User: The target is a viral NlpC/P60 domain-containing protein, and the binder is a 74-residue minibinder.

Target: MQAEEIVTLARSWIGTPYHNMAAAKGKGCDCLGLLRGVFAEVNGTLITSPSYKGRPPRISTGRETMLQAAKQYLVEAPRATRGPGVVLVFRTHPKLVAWHCGIMTNETDMVHSHSGREVYEVTLGERWEPKVVGAFKFPRIKD

Starting design: QTLVTEEQLSAFLQKELGNPEQMEAVARLAFEEYGAKELTLDQVKKVLKQVFGAMYDEKEFDSLIDRLKDFVNQ

Predicted complex (target, then binder):
């Protein structure tokens, strides 16, 4: 039920243009902005969420702030975890910090945002699967 | 043959892709990998493929490199 809601909400962002450090559905977002936007929608749009106006991940400092935030606000799962509503965090190069993420819509596909494209759905495949460094679930809201 | 400095690559990536601190780090990574003050477009392309290859198909990537060439030559 919650996983289906997460997928529906994530897909409702498809077509949102890329804008760095933004989280406004239909107007602009980056990969983290998409995740924060869906997180806010799942938890109710009036609930105070972590400020996105904070600092972006700083690759040059070596700090894994995206992974740390995911551990703080989401439920960490084994890295091999796949399925609808699962959040994946990616490291695109071994010498860079992990700075990309996406929200899975099923066992093989995710919705994500990156520069040069609007929010879209893609199969992980051999391009993304080897780059996964973390898997996370949204906290349950009910109960 | 077009040669690229770290400052040119950093500025170009920031203009094209945003995220200025991340793109500065990507440019630094490219130049640390080769240990040179100037890189050819082919050398830059190889490092950028390592970093961005999952995000862009070959046509999009070739277009990016063509725009880098134009950026450096203006």
């Amino acid at each position: 039920m919650q996983a289906e809601e997460i997928v529906t909400l994530a897909r409702s962002w498809i077509g949102t243009p890329y804008h760095n450090m933004a989280a406004a559905k239909g107007k602009g977002c980056d990969c983290l902005g998409l995740l924060r936007g869906v997180f806010a929608e799942v938890n109710g749009t009036l609930i105070t969420s972590p400020s996105y106006k904070g600092r972006p991940p700083r690759i040059s400092t070596g700090r894994e702030t995206m992974l740390q935030a995911a551990k703080q606000y989401l439920v960490e799962a084994p890295r091999a975890t796949r399925g609808p509503g699962v959040v994946l965090v990616f490291r695109t190069h071994p010498k860079l910090v992990a700075w990309h993420c996406g929200i899975m819509t099923n066992e093989t596909d995710m919705v994500h945002s990156h520069s040069g494209r609007e929010v879209y759905e893609v199969t992980l495949g051999e391009r993304w699967e080897p780059k996964v460094v973390g898997a996370f679930k949204f906290p349950r809201i009910k109960d | 043959q077009t040669l690229v400095t770290e400052e040119q690559l950093s500025a170009f990536l920031q203009k094209e892709l945003g995220n200025p601190e991340q793109m500065e780090a990507v440019a630094r990574l490219a130049f640390e990998e080769y240990g040179a003050k100037e890189l050819t477009l082919d050398q830059v392309k190889k490092v950028l493929k390592q970093v961005f290859g999952a995000m862009y198909d070959e046509k999009e990537f070739d277009s990016l490199i063509d725009r880098l060439k134009d950026f450096v030559n203006q």

How does the binder sit?

Model: Binder helix 2 lies against the target's Trp99, Ile59, His93, Lys95 and Leu96. Helix 3 reaches from target Thr92 and His93 to His100, His114, Arg127, Trp128 and Lys131. Binder Leu17 and Tyr56 both meet target Ser115, and binder Glu60 forms a salt bridge with target Arg117. All the structures and binding effects here, however plausible, are computed and not measured.

User: Binder Val47, in helix 3, has no steady target contact. Does the V47F candidate lose affinity?

Model: No, it is predicted to gain affinity and becomes the incumbent. Phe47 only grazes target His93, while binder Met23 and Ala25 lose their packing on the target. The contacts do not explain the gain.

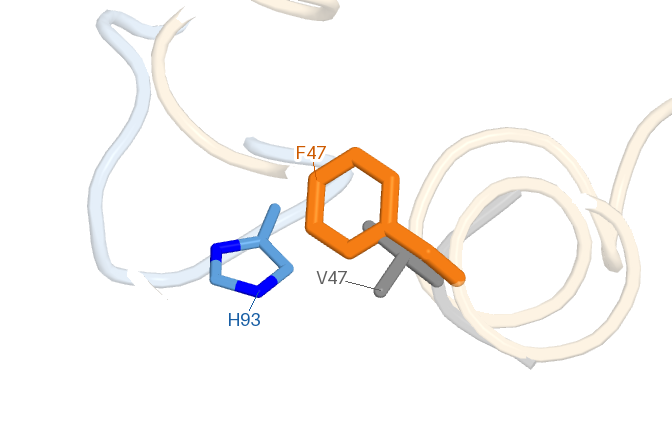
V47F beside target His93, with the old side chain gray, the new one orange and target residues blue. Only one of the repeated predictions is pictured each time, with dashes for its possible hydrogen bonds; the text goes by what most predictions agree on, which may be fewer bonds.

User: Binder loop residue Tyr56 packs on target His114 and Ser115 and hydrogen-bonds to the Ser115 backbone. Will Y56H let the binder engage more strongly?

Model: No, less strongly, by prediction. His56 merely brushes target His114, Ser115 and Arg127, and the hydrogen bond is gone. The smaller ring probably cannot match tyrosine's reach.

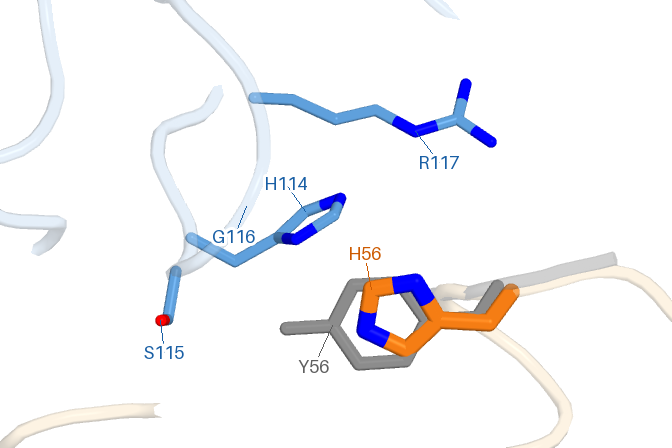
Y56H near target His114, Ser115, Gly116 and Arg117.

User: Binder Leu17, in helix 1, packs on target Ser115 and makes a backbone hydrogen bond to it. Met23, in helix 2, now has no steady contact. State whether L17F+M23E is favourable or unfavourable.

Model: Unfavourable in the model. Phe17 keeps the packing but loses the bond, and Glu23 finds no steady partner, although binder Gly18 gains a backbone bond to target Asn20. Either the bulkier ring or the new charge could be responsible.

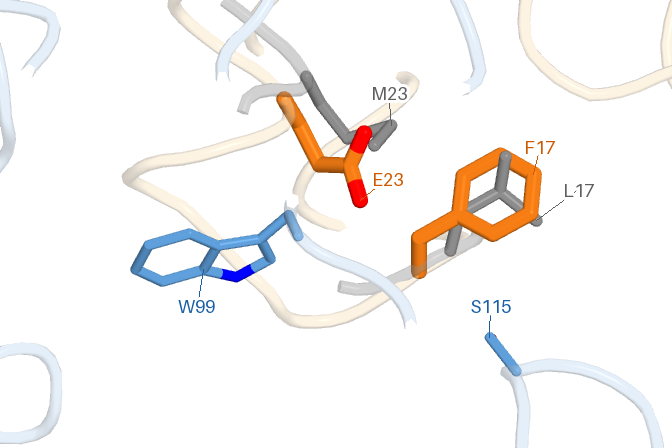
L17F+M23E with target Trp99 and Ser115.

User: Binder Glu16, in helix 1, has a backbone hydrogen bond to target Ser115, which Tyr56 also holds. Does E16Q+Y56L lose affinity?

Model: Yes, a large loss is predicted. Gln16 has no steady contact, Leu56 only skims target Arg127, and binder Val51 loses its backbone bond to target Thr92. Releasing Ser115 at two points is a likely cause, though the mutations' shares are unknown.

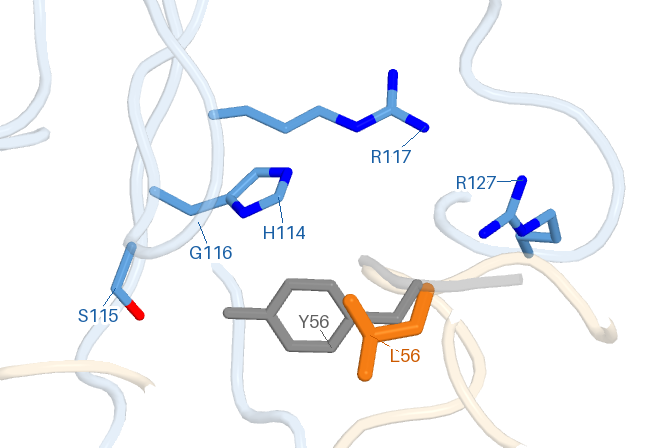
Y56L near target His114, Ser115, Arg117 and Arg127.

User: Binder Leu29, in helix 2, rests on target His93, Lys95 and Leu96. Will L29R strengthen engagement?

Model: No, predicted binding is far weaker. The model cannot place this candidate reliably, so its contacts are unknown. A positive charge next to target Lys95, replacing a hydrophobic contact, is plausibly a poor match.

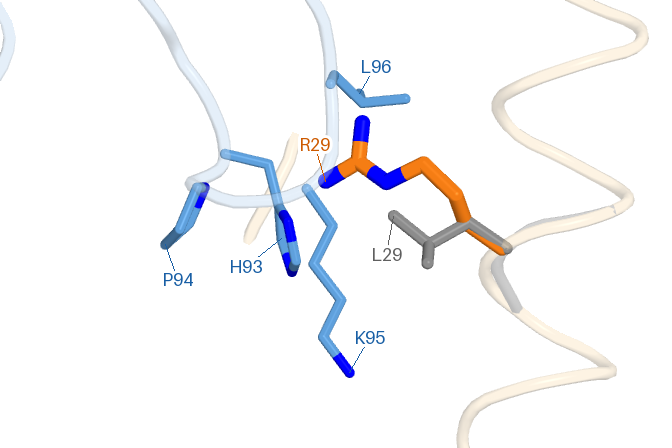
L29R laid onto the earlier design's pose, by target His93, Pro94, Lys95 and Leu96.

User: Binder Val51, in helix 3, packs on target His93 and Leu96 and bonds to Thr92 through the backbone. Binder Glu16 has its bond to target Ser115. Is E16R+V51T favourable or unfavourable?

Model: Unfavourable, as computed. Both new residues keep only faint contact with those partners. Threonine puts a hydroxyl where valine offered a methyl group, which may weaken packing, but the charge reversal at 16 could matter too.

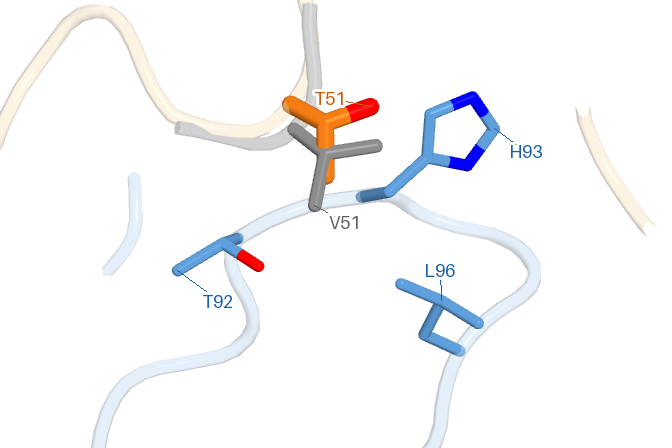
V51T beside target Thr92, His93 and Leu96.

User: Binder Met55, in helix 3, nestles against target His100, His114 and Trp128. Does M55L lose affinity?

Model: Yes, the predicted loss is large. Leu55 touches the same three residues, so the contacts alone do not explain it. Methionine's slender, flexible chain may fit among these rings better than a branched one.

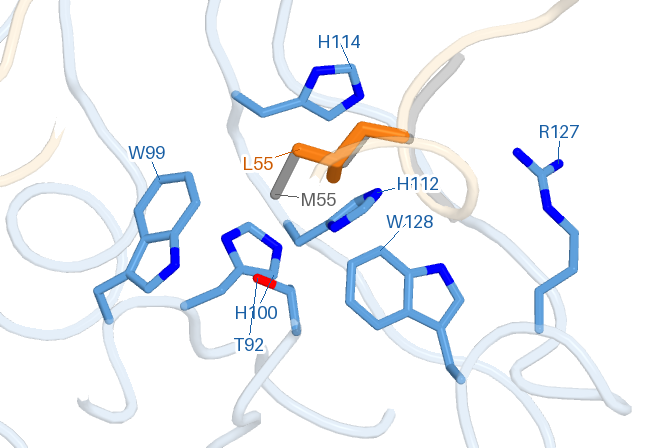
M55L among target Trp99, His100, His112, His114 and Trp128.

User: Will Y56F, at the binder tyrosine holding target His114 and Ser115, give stronger engagement?

Model: No, it is expected to be weaker. Phe56 only grazes target His114, Ser115 and Arg127. Since only the hydroxyl is removed, its bond to the Ser115 backbone probably helps seat the ring.

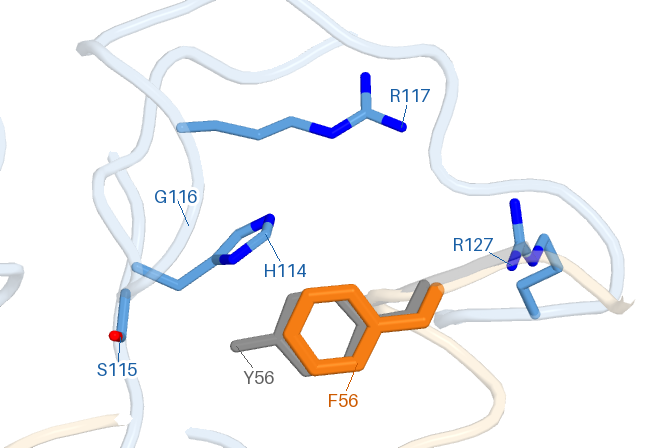
Y56F near target His114, Ser115, Arg117 and Arg127.

User: Binder Leu17 packs and bonds at target Ser115, while binder loop residue Asn19 lightly touches target Asn20, Ile59 and Trp99. State whether L17I+N19F is favourable or unfavourable.

Model: Favourable by prediction, so it becomes the incumbent, retaining V47F. Ile17 packs on target Trp99 and Ser115 and makes a backbone bond to Tyr18. Phe19 packs on target Asp30 and Trp99. Binder Met23 regains target Trp99, and binder Val26 meets target Leu96. Better hydrophobic cover of Trp99 probably helps, though neither mutation can be credited alone.

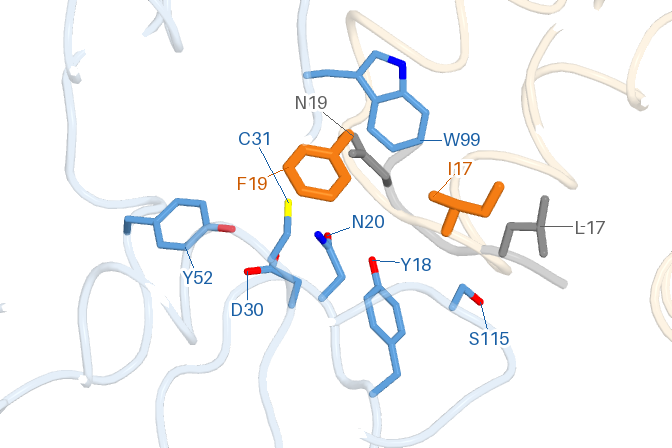
L17I+N19F with target Tyr18, Asn20, Asp30, Trp99 and Ser115.

User: Binder Gln22, in helix 2, packs on target Trp99. Does Q22I lose affinity?

Model: No, it gains predicted affinity and joins the earlier mutations in the incumbent. Ile22 also packs on Trp99, and a hydrocarbon likely suits the indole ring better than an amide does. The gain comes despite binder Leu29 losing target His93 and binder Val51 losing target Leu96.

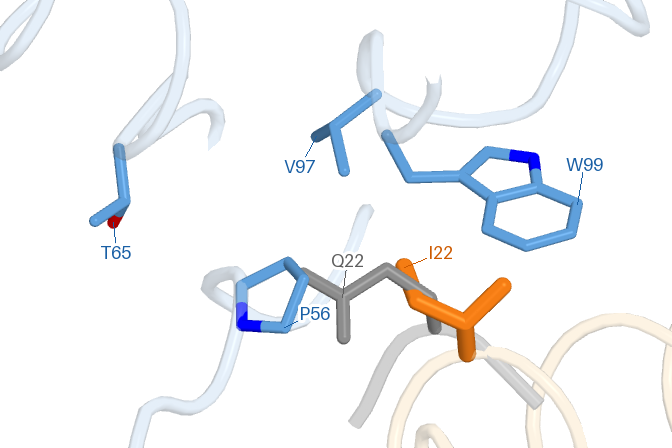
Q22I near target Pro56, Thr65, Val97 and Trp99.

User: Binder Phe19 packs on target Asp30 and Trp99, with a backbone bond to Asn20. Binder Ala54, in helix 3, packs on target Arg127, Trp128 and Lys131, with a backbone bond to Trp128. Will F19D+A54P engage more strongly?

Model: No, less strongly in the model. Asp19 keeps the Asn20 bond but gives up the packing and brings negative charge close to target Asp30. Pro54 keeps alanine's contacts and adds a backbone bond to target Arg127. Repulsion at 19 is a plausible cause, although proline may also strain the helix.

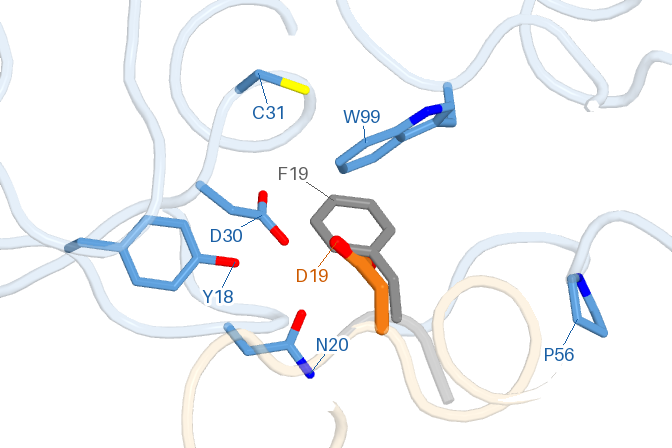
F19D near target Asn20, Asp30 and Trp99.

User: Binder Ile22 lies on target Trp99. Is I22F favourable or unfavourable?

Model: Strongly unfavourable, as predicted. Phe22 packs on target Ile59, Leu96, Val97 and Trp99 and adds a backbone bond to Ile59, while binder Glu21 and Ala25 reach target Ser60 and Thr61. The extra contacts do not account for the loss; the larger ring may force a less comfortable fit.

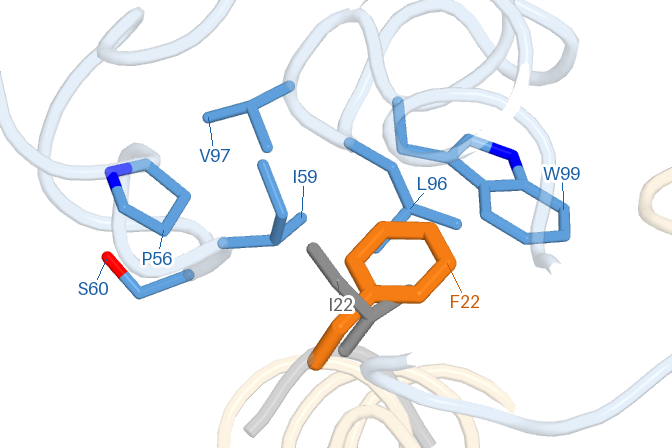
I22F among target Ile59, Ser60, Leu96, Val97 and Trp99.

User: Binder Glu16 bonds to target Ser115, and binder Ala54 sits against target Arg127, Trp128 and Lys131. Does E16D+A54D lose affinity?

Model: Yes, heavily, according to the prediction. Asp16 only brushes target Tyr18 and Ser115. Asp54 retains just Arg127, through packing and a backbone bond, and forms no salt bridge despite the positive neighbours. Binder Tyr56 also loses its Ser115 bond. A carboxylate may sit badly against Trp128, but both mutations could contribute.

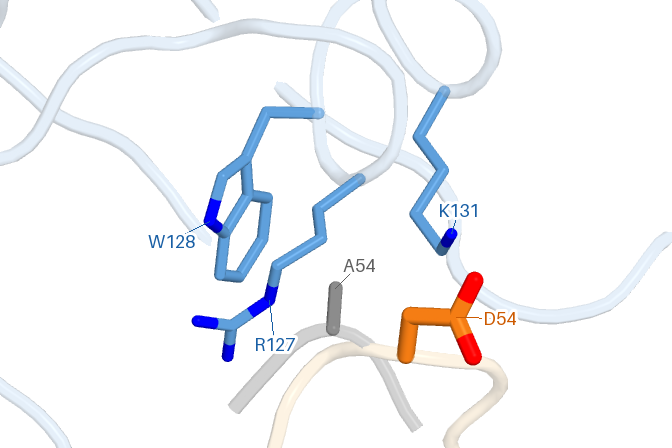
A54D beside target Arg127, Trp128 and Lys131.

User: Binder Val26, in helix 2, packs on target Leu96. Will V26A let the binder engage more strongly?

Model: No, about as strongly in the model, so the incumbent stays. Ala26 scarcely reaches Leu96, while binder Phe19 and Ile22 pick up target Ile59 and binder Glu21 meets target Ser60. Either valine's contact matters little or these offset its loss.

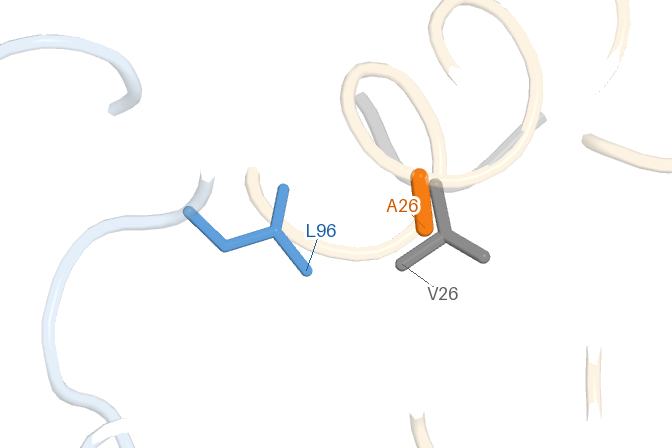
V26A beside target Leu96.

User: Binder Phe19 covers target Asp30 and Trp99. Binder Tyr56 holds target His114 and Ser115, and now has a backbone bond to Arg127. State whether F19Y+Y56H is favourable or unfavourable.

Model: The prediction is unfavourable. Tyr19 keeps its contacts, adding a hydrogen bond to target Asp30 and packing on Asn20. His56 retains only the bond to the Ser115 backbone, and binder Ala54 loses its bond to target Trp128. Y56H alone also lowers predicted binding, so it is the likelier cause; F19Y remains unresolved.

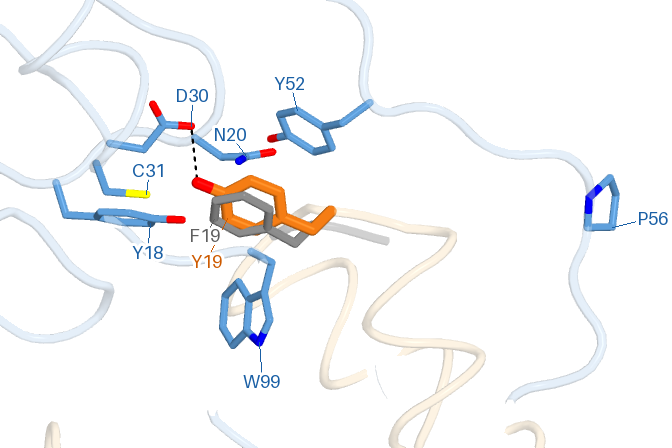
F19Y near target Asn20, Asp30 and Trp99.

User: Binder Met23 packs on target Trp99, and binder Ala54 on target Arg127, Trp128 and Lys131. Does M23V+A54L lose affinity?

Model: Yes, the computed loss is large. Val23 has no steady contact. Leu54 keeps the packing, but its backbone bonds to Arg127 instead of Trp128, and binder Tyr56 loses target His114. Reduced cover of Trp99 and crowding at 54 may both count.

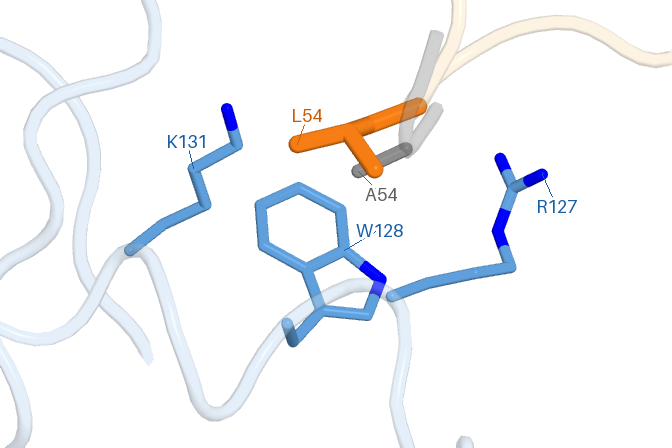
A54L against target Arg127, Trp128 and Lys131.

User: Binder Met55 now packs on target Trp99, His100, His114 and Trp128, with a backbone bond to His114. Tyr56 next to it holds target His114, Ser115 and Arg127. Will M55L+Y56M engage more strongly?

Model: No, far less strongly, by prediction. Leu55 keeps the same partners, but Met56 only packs on Ser115, and the binder's backbone bonds to target Thr92 and Trp128 disappear. M55L alone also brings a large predicted loss, and losing tyrosine's ring and hydroxyl is unlikely to help.

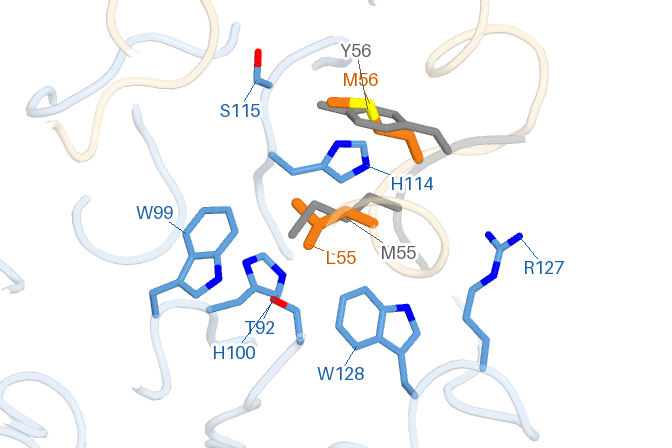
M55L+Y56M among target Trp99, His100, His114, Ser115 and Trp128.

User: Binder Ala54 packs on target Arg127, Trp128 and Lys131 and bonds to Trp128. Is A54I favourable or unfavourable?

Model: Unfavourable in the model. Ile54 keeps the packing but trades the Trp128 backbone bond for one to Arg127, and binder Val51 loses its bond to target Thr92. This single mutation suggests that extra bulk shifts helix 3, consistent with the other candidates changed at 54.

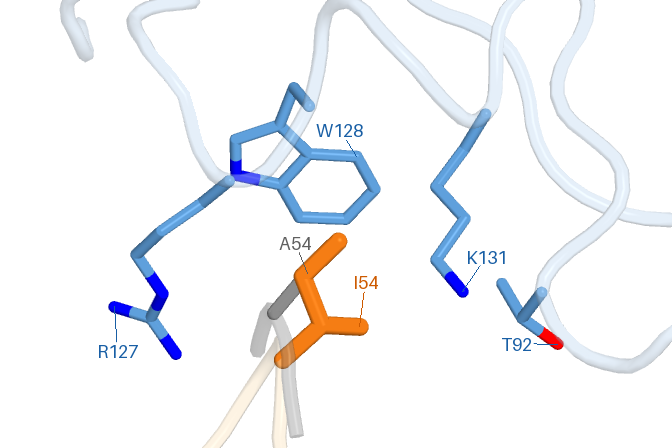
A54I with target Thr92, Arg127, Trp128 and Lys131.

User: Binder Pro20, in helix 2, grazes target Asn20, and binder Phe47 grazes target His93. Does P20D+F47H lose affinity?

Model: Yes, a large loss is expected, and the binder adopts a different pose. Asp20 packs on and hydrogen-bonds to target Ser115, while His47 still just brushes His93. Both original residues may support the binder's shape, but their effects cannot be separated.

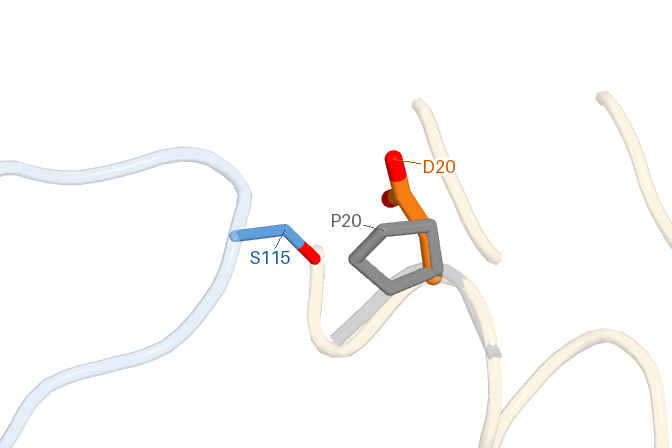
P20D near target Ser115, with the old binder laid onto the new pose.

User: Which design is best overall?

Model: The incumbent carrying L17I+N19F+Q22I+V47F, with far better predicted binding than the start and a confidently modelled interface.

Final design: QTLVTEEQLSAFLQKEIGFPEIMEAVARLAFEEYGAKELTLDQVKKFLKQVFGAMYDEKEFDSLIDRLKDFVNQ

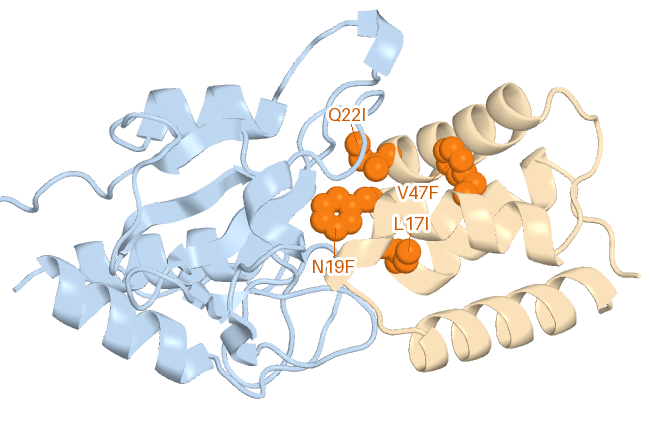
The final complex, with the target pale blue, the binder pale orange and side chains that differ from the start as orange spheres.

User: What does this target want from a binder?

Model: The predictions favour hydrophobic cover of target Trp99, supplied by binder Phe19, Ile22, Met23, Phe52 and Met55, with Ile17 alongside at target Ser115. Size matters: at 22, isoleucine does better than glutamine or phenylalanine.

They also favour small alanine at 54 against target Trp128, flexible methionine at 55 among the target's rings, and tyrosine at 56, with both ring and hydroxyl, at target His114 and Ser115. Leucine suits 29 and phenylalanine suits 47, the latter for unclear reasons, while 26 tolerates alanine.

They disfavour arginine at 29 near target Lys95, bulk at 54, and leucine at 55. On weaker evidence from paired mutations, they also argue against negative charge at 19 near target Asp30 and against replacing binder Glu16, Pro20 or Val51.